# Changing an antibody Fv against a Haladaptatus DUF3006 protein

The target is a DUF3006 domain-containing protein from Haladaptatus.

Target sequence: MTDENTSSPQTFTAVLDRFEEKQAVLLLESDGEIVDELVIQRNDIPESGRHQDAIFTVTIDGSTMVEIEYEPTETEERVDAAQEQFDRLARRPPDDTE

Starting Fv, numbered sequentially along each chain: VH: QVQLQESGPGLVKPSETLSLTCTVSGFLKIDSLYHWVRQAPGKGLEWLGVIFLKGQTIYNTPFTSRLTISVDTSKNQFSLKLSSVTAADTAVYYCARSLDFVIDHWGQGTLVTVSS VL: EIVLTQSPDFQSVTPKEKVTITCRASQSVGNFLHWYQQKPDQSPKLLIKHASTLASGIPSRFSGSGSGTDFTLTINSLEAEDAATYYCQQFDASPITFGQGTKLEIK

Modelled complex:
């Protein structure tokens, strides 16, 4: 019964997890947690976001993706967050031994 | 959903190199750091080092001469090599991921025994 | 190197009691102090992040408090499944360090 799958569209933050030949796997996030996977055609990924860990907003109606948008600012923010973690550990503690 | 799994030989002879691989489900995440931590039997946790996917590493001071952490993004793996092992290197070895200054995911751990 | 000292090393406890574990850092770590639970033959599991924030999926009977150098993990109304070793860990500076652990056993 195909009509029983209708619901209001929902938006998710999605992370490009991997490519599998002609397909791409997105991990859907809600409230900071991975809640599902979405498999789409590789060429449906906006060209500017076809790279590791690119961030998207996806709109899903039922089980079908109806819209995808690359989020360059959020992508950069996540990369910067990793750099901040590393830089904190790389900083030299104040002492007189070196 | 994020899963890390250690693999490698469980028995290593003294003076040889201990070599382990951590396989991560999906891509290695550019927003994360990847760590190795070990725990000798009946003892506490000891951090070994960390790798950032841009290629940078930091090693805990006692290990700087013996430890190499590396990454292979095409295989979604990062690895540990610890040279010149002794019985003191017998431990459960964990790979782990950190995000937002928190180690939030750990592998299952693998016991490596150093023995003749 | 930042040394984390936990207290007590070991405690035998009765279910439904309140348990308090402390962690003292040799220098300020701000709120970069996290708590882990490790059950026998298992990997560590994140309980509390940034001193006081409950990690996803962790029961509300766990809580954390403190900042700087003095930190506390509290288990309100202990359950049998809480028998484990508990570690504090700092992410303020390299090397990342852990406390020596606190083992809780059920009477």
């Amino acid at each position: 019964m195909t009509d029983e799958n209708t619901s209001s569209p929902q938006t998710f933050t999605a992370v490009l997890d991997r490519f599998e030949e002609k397909q791409a796997v997105l991990l859907l996030e809600s409230d900071g947690e991975i809640v599902d996977e979405l498999v789409i055609q590789r060429n449906d990924i906006p060209e500017s976001g076809r790279h590791q860990d690119a961030i998207f907003t996806v709109t899903i109606d039922g089980s079908t993706m109806v819209e995808i948008e690359y989020e360059p600012t959020e992508t950069e923010e996540r990369v910067d967050a990793a750099q901040e973690q590393f830089d904190r550990l790389a900083r030299r503690p104040p002492d007189d031994t070196e | 959903q994020v899963q890390l799994q250690e693999s490698g030989p469980g028995l290593v002879k003294p003076s040889e190199t201990l070599s382990l691989t951590c396989t991560v489900s999906g891509f290695l995440k550019i927003d994360s750091l990847y760590h190795w931590v070990r725990q000798a039997p009946g003892k506490g946790l000891e951090w070994l080092g960390v790798i950032f996917l841009k290629g940078q590493t930091i090693y805990n001071t006692p290990f700087t001469s013996r430890l190499t952490i590396s990454v292979d993004t095409s295989k979604n793996q990062f690895s540990l090599k610890l040279s010149s092992v002794t019985a003191a290197d017998t431990a459960v070895y964990y790979c782990a991921r950190s995000l937002d200054f928190v180690i939030d995911h750990w592998g299952q751990g693998t016991l490596v025994t150093v023995s003749s | 190197e930042i040394v984390l000292t936990q207290s007590p090393d070991f405690q035998s406890v009765t279910p439904k009691e309140k348990v308090t574990i402390t962690c003292r850092a040799s220098q300020s770590v701000g709120n970069f102090l996290h708590w882990y639970q490790q059950k026998p033959d298992q990997s560590p599991k994140l309980l509390i992040k940034h001193a006081s924030t409950l990690a996803s999926g962790i029961p509300s009977r766990f809580s954390g408090s403190g900042s700087g150098t003095d930190f506390t993990l509290t288990i309100n109304s202990l359950e049998a499944e809480d028998a484990a070793t508990y570690y504090c860990q700092q992410f303020d500076a390299s090397p990342i360090t852990f406390g020596q652990g606190t083992k809780l056993e059920i009477k």

All structures and binding effects here are computed predictions, not measurements.

## Variant 1

Q: What does heavy-chain F27L + light-chain S56T do? Phe27 lies against target Leu16, Asp17, Arg18 and Gln52, while Ser56 grazes target Glu33.

A: The rank holds steady, and the parent sequence stays. Leu27 touches target Asp17 and Leu27 but loses the backbone hydrogen bonds to Asp17. Thr56 makes no lasting contact.

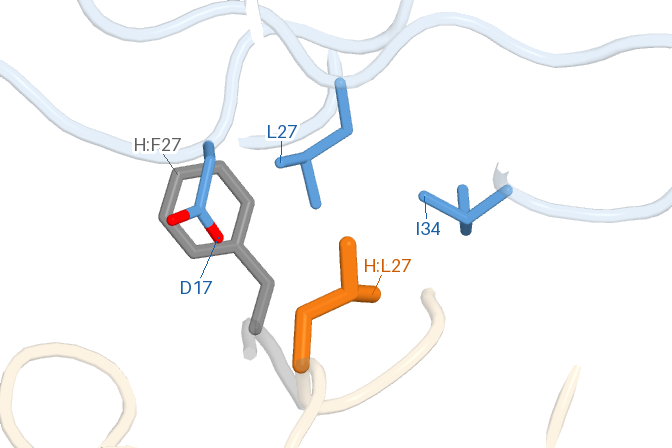
Heavy-chain F27L (old side chain gray, new orange) with target Asp17, Leu27 and Ile34 (blue), the old binder overlaid on the new pose. Each close-up shows one of several predicted models, with close polar atoms joined by dashes; the discussion ignores those that don't recur across predictions.

## Variant 2

Q: Heavy-chain Gln56 rests on target Phe86, and light-chain Ile96 on target Leu89. How does Q56L + I96V fare?

A: It ranks about the same and is not kept. Both new side chains retain those partners, which appear to accept modest nonpolar replacements.

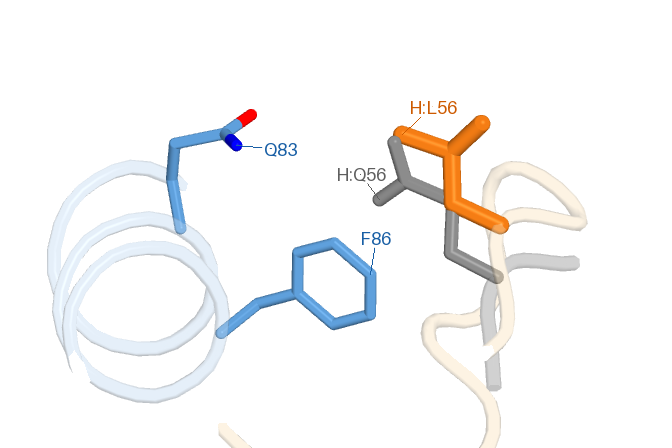
Heavy-chain Q56L with target Gln83 and Phe86.

## Variant 3

Q: What follows from heavy-chain S32N + F52S? Ser32 skims target Ala82 and Gln85, and Phe52 covers target Ala82, Gln83 and Phe86.

A: The variant ties with the parent sequence, which stays. Asn32 remains peripheral, Ser52 loses contact and the pose shifts. An aromatic ring at 52 seems dispensable.

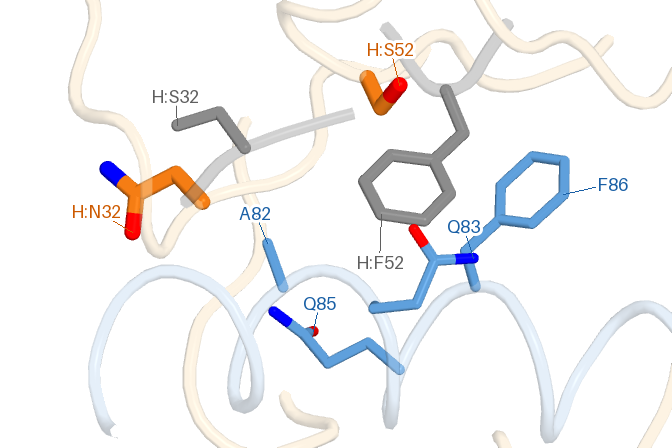
Heavy-chain S32N + F52S with target Ala82, Gln83, Gln85 and Phe86.

## Variant 4

Q: Heavy-chain Ile30 touches target Asp53 and Val79, and heavy-chain Phe52 meets the target helix around Phe86. What about I30A + F52L?

A: It ranks better and becomes the parent sequence. Ala30 keeps its backbone hydrogen bond to Asp53 but leaves Val79, while Leu52 retains the ring's partners. Heavy-chain Phe27 now reaches target Phe19. Smaller nonpolar side chains may let the loops settle, though neither change is tested alone.

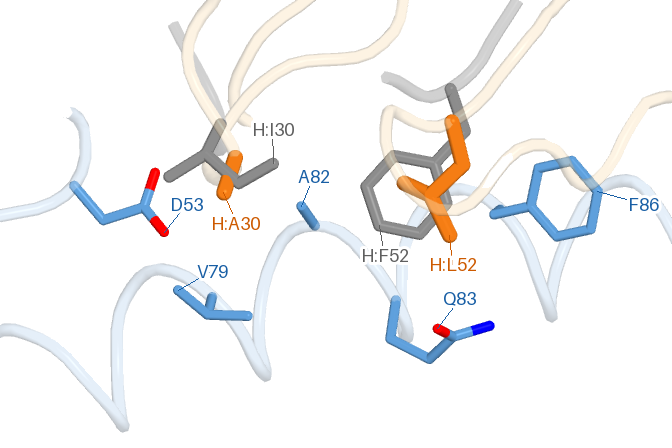
Heavy-chain I30A + F52L with target Asp53, Val79, Ala82, Gln83 and Phe86.

## Variant 5

Q: How does heavy-chain V50W + light-chain D92Q compare? Val50 brushes target Phe86 and Leu89, and Asp92 holds target Arg88 through a salt bridge and a backbone hydrogen bond.

A: It ranks far worse. Trp50 presses against Phe86 and Leu89, but Gln92 loses both links to Arg88. The missing charge pair is a likely cause, and crowding by tryptophan may contribute.

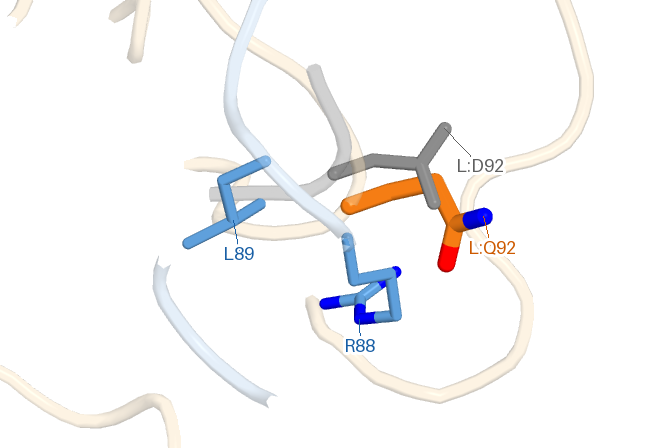
Light-chain D92Q with target Arg88 and Leu89.

## Variant 6

Q: Heavy-chain Phe27 spans target Leu16 through Phe19 and Gln52, while light-chain Ile96 meets target Leu89. What does F27S + I96Y do?

A: The variant ranks worse. Ser27 hydrogen-bonds to target Asp17 but gives up the wider patch, and Tyr96 still touches Leu89. Since leucine was tolerated at 27, serine may be too small and polar, or tyrosine may fit poorly at 96.

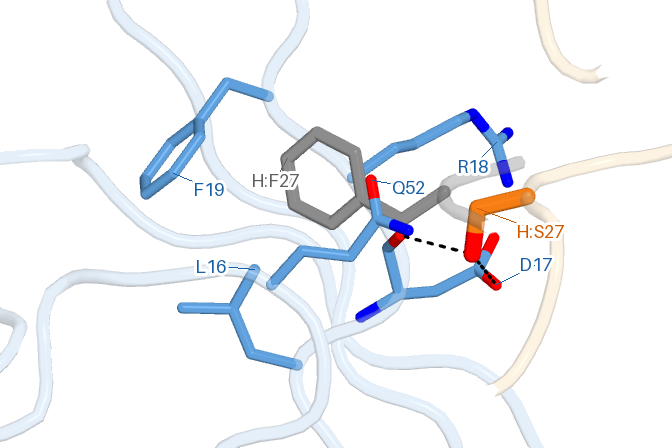
Heavy-chain F27S with target Leu16, Asp17, Arg18, Phe19 and Gln52.

## Variant 7

Q: What about heavy-chain I58W + D100T? Ile58 sits on target Phe86, Leu89 and Ala90, and Asp100 grazes target Gln85.

A: The rank is essentially unchanged, so neither change is kept. Trp58 adds target Arg91 and a hydrogen bond to Leu89's backbone, while Thr100 stays marginal. Heavy-chain Ala30 loses its bond to target Asp53, perhaps offsetting these gains.

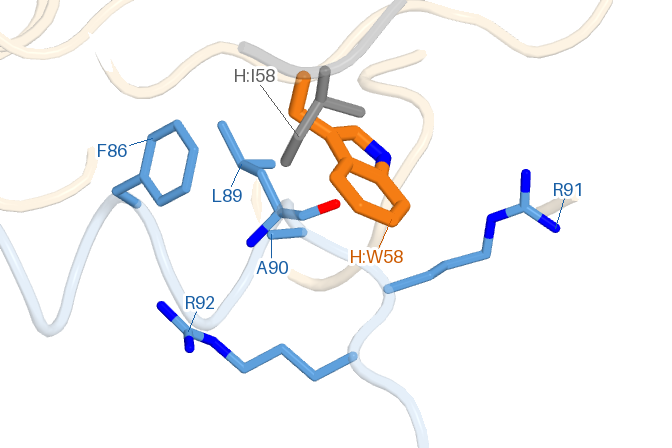
Heavy-chain I58W with target Phe86, Leu89, Ala90, Arg91 and Arg92.

## Variant 8

Q: Heavy-chain Phe101 lies along target Glu84, Gln85 and Arg88, and light-chain Phe91 touches target Leu89. How does F101Y + F91H fare?

A: The pair ranks better and is carried forward. Tyr101 keeps Gln85 and Arg88, His91 keeps Leu89, and heavy-chain Asp100 replaces Ser98 as a hydrogen-bond partner of Gln85. More polar rings may suit this partly polar helix face.

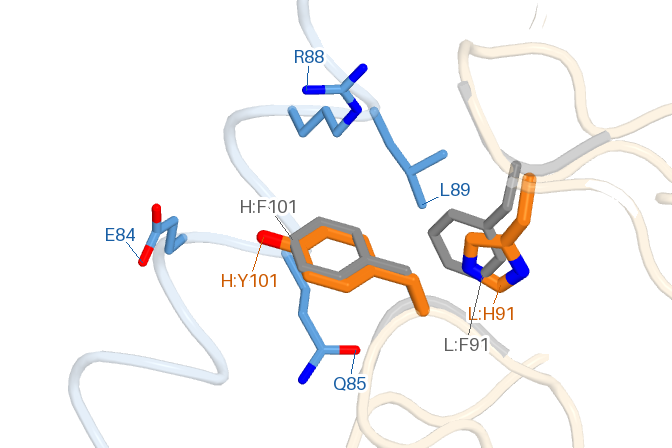
Heavy-chain F101Y + light-chain F91H with target Glu84, Gln85, Arg88 and Leu89.

## Variant 9

Q: What follows from heavy-chain K29R + Q56R? Lys29 touches target Val15 and forms a salt bridge with Asp17. Gln56 hydrogen-bonds to target Gln83 and rests on Phe86.

A: This variant ranks better and is the new parent sequence. Arg29 trades its salt bridge for hydrogen bonds to the target backbone at Leu16, Gln52 and Asp53. Arg56 keeps Phe86 and pairs with target Asp87. Either may help, since arginine offers both positive charge and several hydrogen-bond donors.

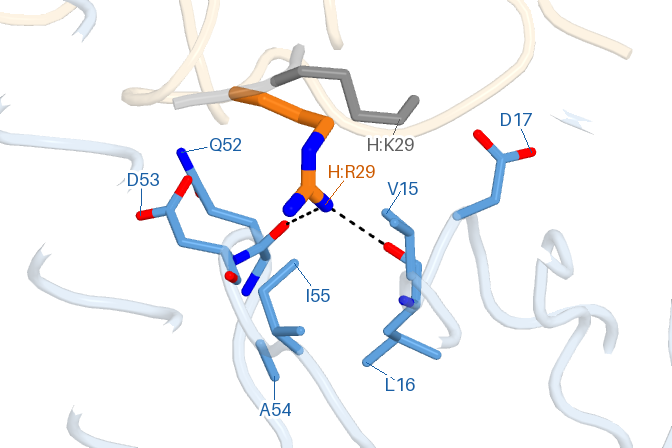
Heavy-chain K29R with target Val15 to Asp17 and Gln52 to Ile55.

## Variant 10

Q: Heavy-chain Leu28 bonds through its backbone to target Gln52, and light-chain Asp92 pairs with target Arg88. What does L28D + D92M do?

A: It ranks far worse. No reliable pose emerges, so contacts cannot explain the result. Methionine cannot form the salt bridge, but the new charge at 28 could also matter.

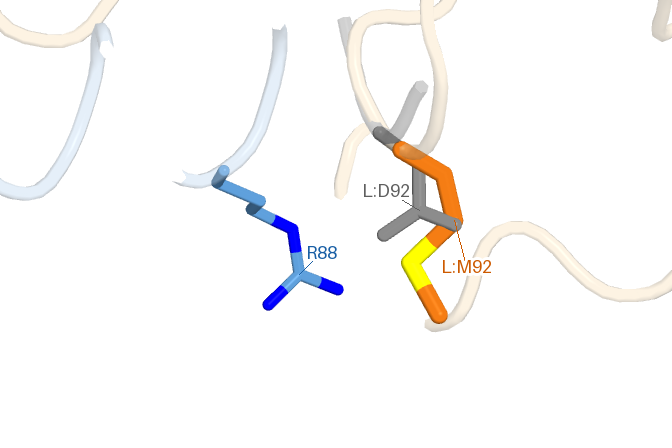
Light-chain D92M with target Arg88, the variant overlaid on the parent's pose.

## Variant 11

Q: How does heavy-chain D31G + R56A compare? Asp31 leans on target Arg78, and Arg56 engages target Phe86 and Asp87.

A: It ranks worse than the parent sequence. Gly31 hardly reaches the helix, and Ala56 keeps Phe86 without the salt bridge. Lost contacts or a more flexible loop could be responsible.

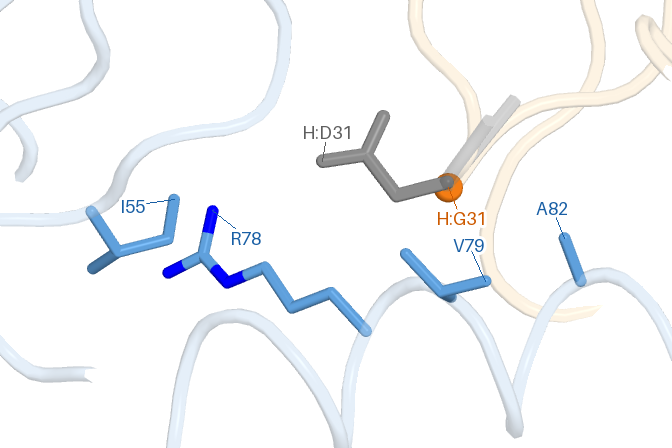
Heavy-chain D31G with target Ile55, Arg78, Val79 and Ala82.

## Variant 12

Q: Heavy-chain Arg29 bonds to the target backbone, and heavy-chain Arg56 to target Asp87. What about R29P + R56Q?

A: The pair ranks far worse. Pro29 has no stable contact, and Gln56 swaps Asp87 for target Gln83. Proline donates no hydrogen bonds and restricts the loop, which probably contributes.

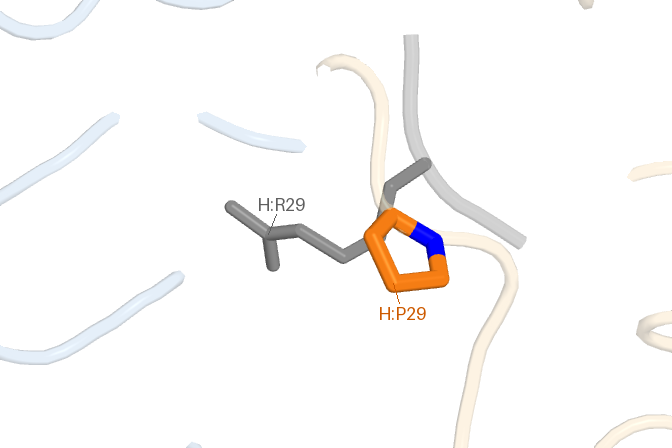
Heavy-chain R29P, the old binder overlaid on the new pose, with no target residue near enough to draw.

## Variant 13

Q: What does heavy-chain A30I + R56Q do? Ala30 touches target Val79 and bonds to Asp53, while Arg56 pairs with target Asp87.

A: Restoring these starting residues ranks far worse. Ile30 adds packing against Asp53, Gln56 lacks the salt bridge, and heavy-chain Arg29 loses its bonds to target Leu16 and Gln52. Bulk at 30 may displace the neighboring arginine.

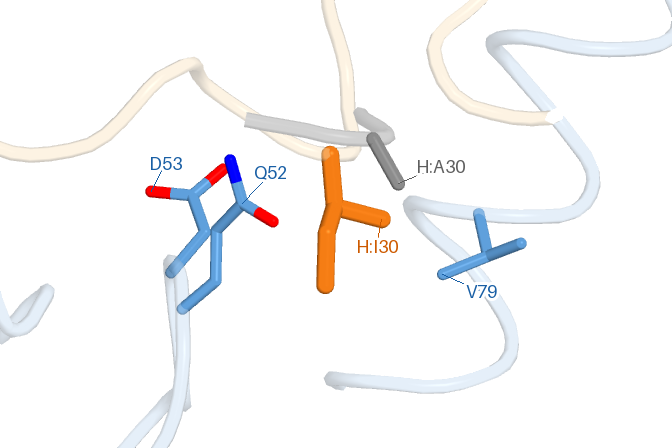
Heavy-chain A30I with target Gln52, Asp53 and Val79.

## Variant 14

Q: Heavy-chain Arg29 links target Leu16, Gln52 and Asp53, and light-chain His91 meets target Leu89. How does R29F + H91I fare?

A: It ranks far worse. Phe29 lies on target Val15 and Asp17 without hydrogen bonds, and Ile91 only skims the helix. Nonpolar packing apparently fails to replace what these polar residues provide.

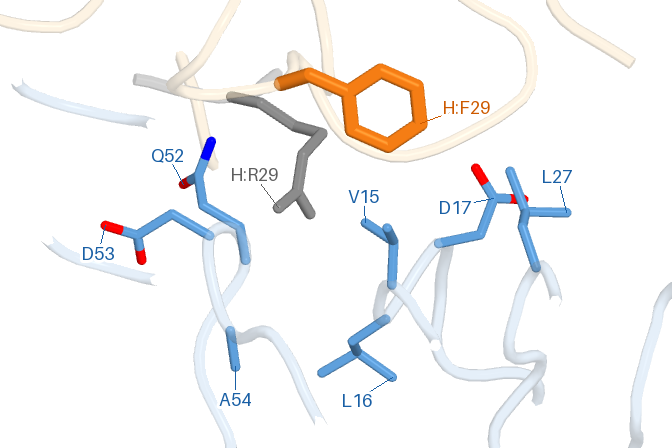
Heavy-chain R29F with target Val15 to Asp17, Leu27 and Gln52 to Ala54.

## Variant 15

Q: What follows from heavy-chain R29N + D31M? Arg29 reaches the target backbone at Leu16, Gln52 and Asp53, and Asp31 touches target Arg78.

A: The result ranks far worse. Met31 adds target Asp53, Ile55 and Val79, but Asn29 makes only faint contact, and heavy-chain Phe27 loses its backbone bond to target Asp17. Asparagine is probably too short to stand in for arginine.

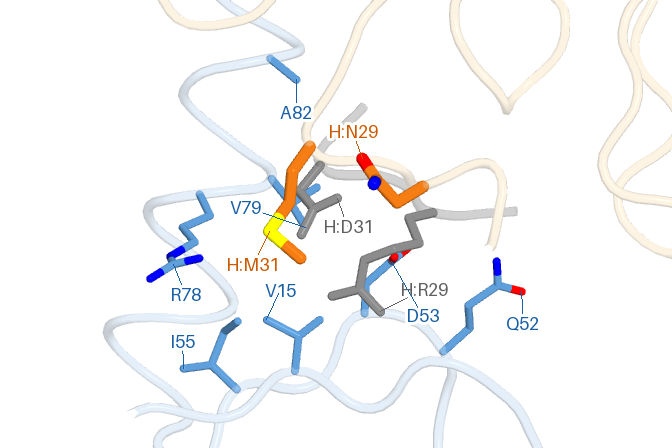
Heavy-chain R29N + D31M with target Val15, Gln52, Asp53, Ile55, Arg78, Val79 and Ala82.

## Variant 16

Q: Heavy-chain Arg29 bridges target Leu16, Gln52 and Asp53, while heavy-chain Tyr101 lies on target Gln85 and Arg88. What about R29Q + Y101F?

A: This variant ranks worse. Gln29 retains only the Leu16 bond. Phe101 moves toward target Phe86 and Leu89, losing Arg88 and its backbone bond to Gln85. Glutamine may partly mimic arginine, which would fit a smaller drop than in the other variants replacing Arg29.

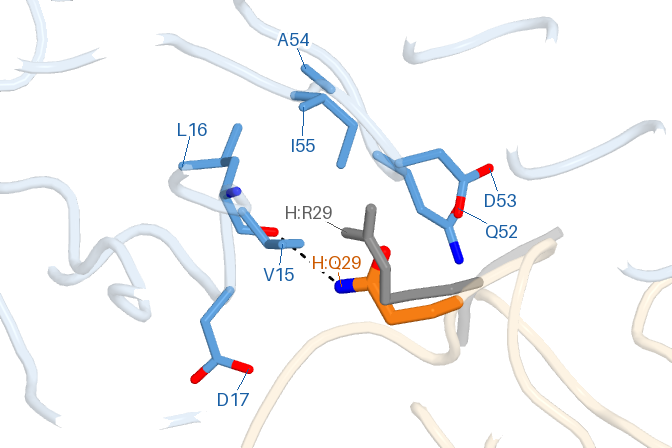
Heavy-chain R29Q with target Val15 to Asp17 and Gln52 to Ile55.

## What this target wants

Variant 9 is the best design and ranks far better than the start. It carries heavy-chain K29R + I30A + F52L + Q56R + F101Y and light-chain F91H.

Final sequence: VH: QVQLQESGPGLVKPSETLSLTCTVSGFLRADSLYHWVRQAPGKGLEWLGVILLKGRTIYNTPFTSRLTISVDTSKNQFSLKLSSVTAADTAVYYCARSLDYVIDHWGQGTLVTVSS VL: EIVLTQSPDFQSVTPKEKVTITCRASQSVGNFLHWYQQKPDQSPKLLIKHASTLASGIPSRFSGSGSGTDFTLTINSLEAEDAATYYCQQHDASPITFGQGTKLEIK

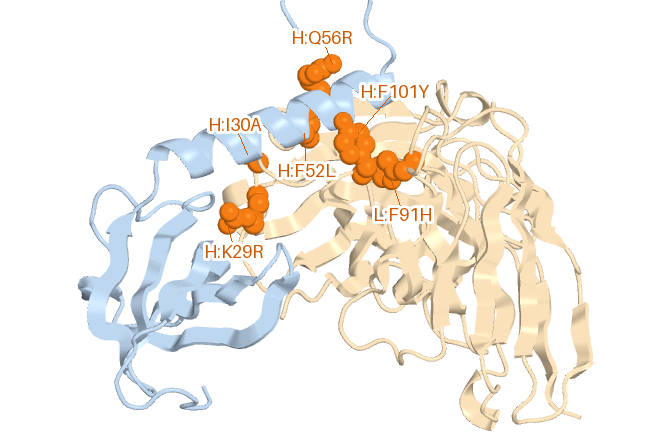
The final complex, with the target pale blue, the binder pale orange and side chains that differ from the start as orange spheres.

Because changes come in pairs, preferences at single positions are inferences. Against the target's strand around Leu16 and loop around Asp53, the predictions favor a sizable nonpolar residue at heavy-chain 27, arginine at 29 to bond with both segments, and a small residue at 30.

On the target helix, they favor nonpolar contacts around Phe86 and Leu89, supplied by heavy-chain Leu33, Val50, Leu52 and Ile58 and light-chain Ile96. Polar rings suit heavy-chain 101 and light-chain 91. Matched charges complete the site, with heavy-chain Arg56 facing target Asp87 and light-chain Asp92 facing target Arg88.

The predictions disfavor replacing heavy-chain Arg29, enlarging its neighbor Ala30 or removing the charge of light-chain Asp92. Extra hydrophobic contact elsewhere does not make up for lost polar links in these variants.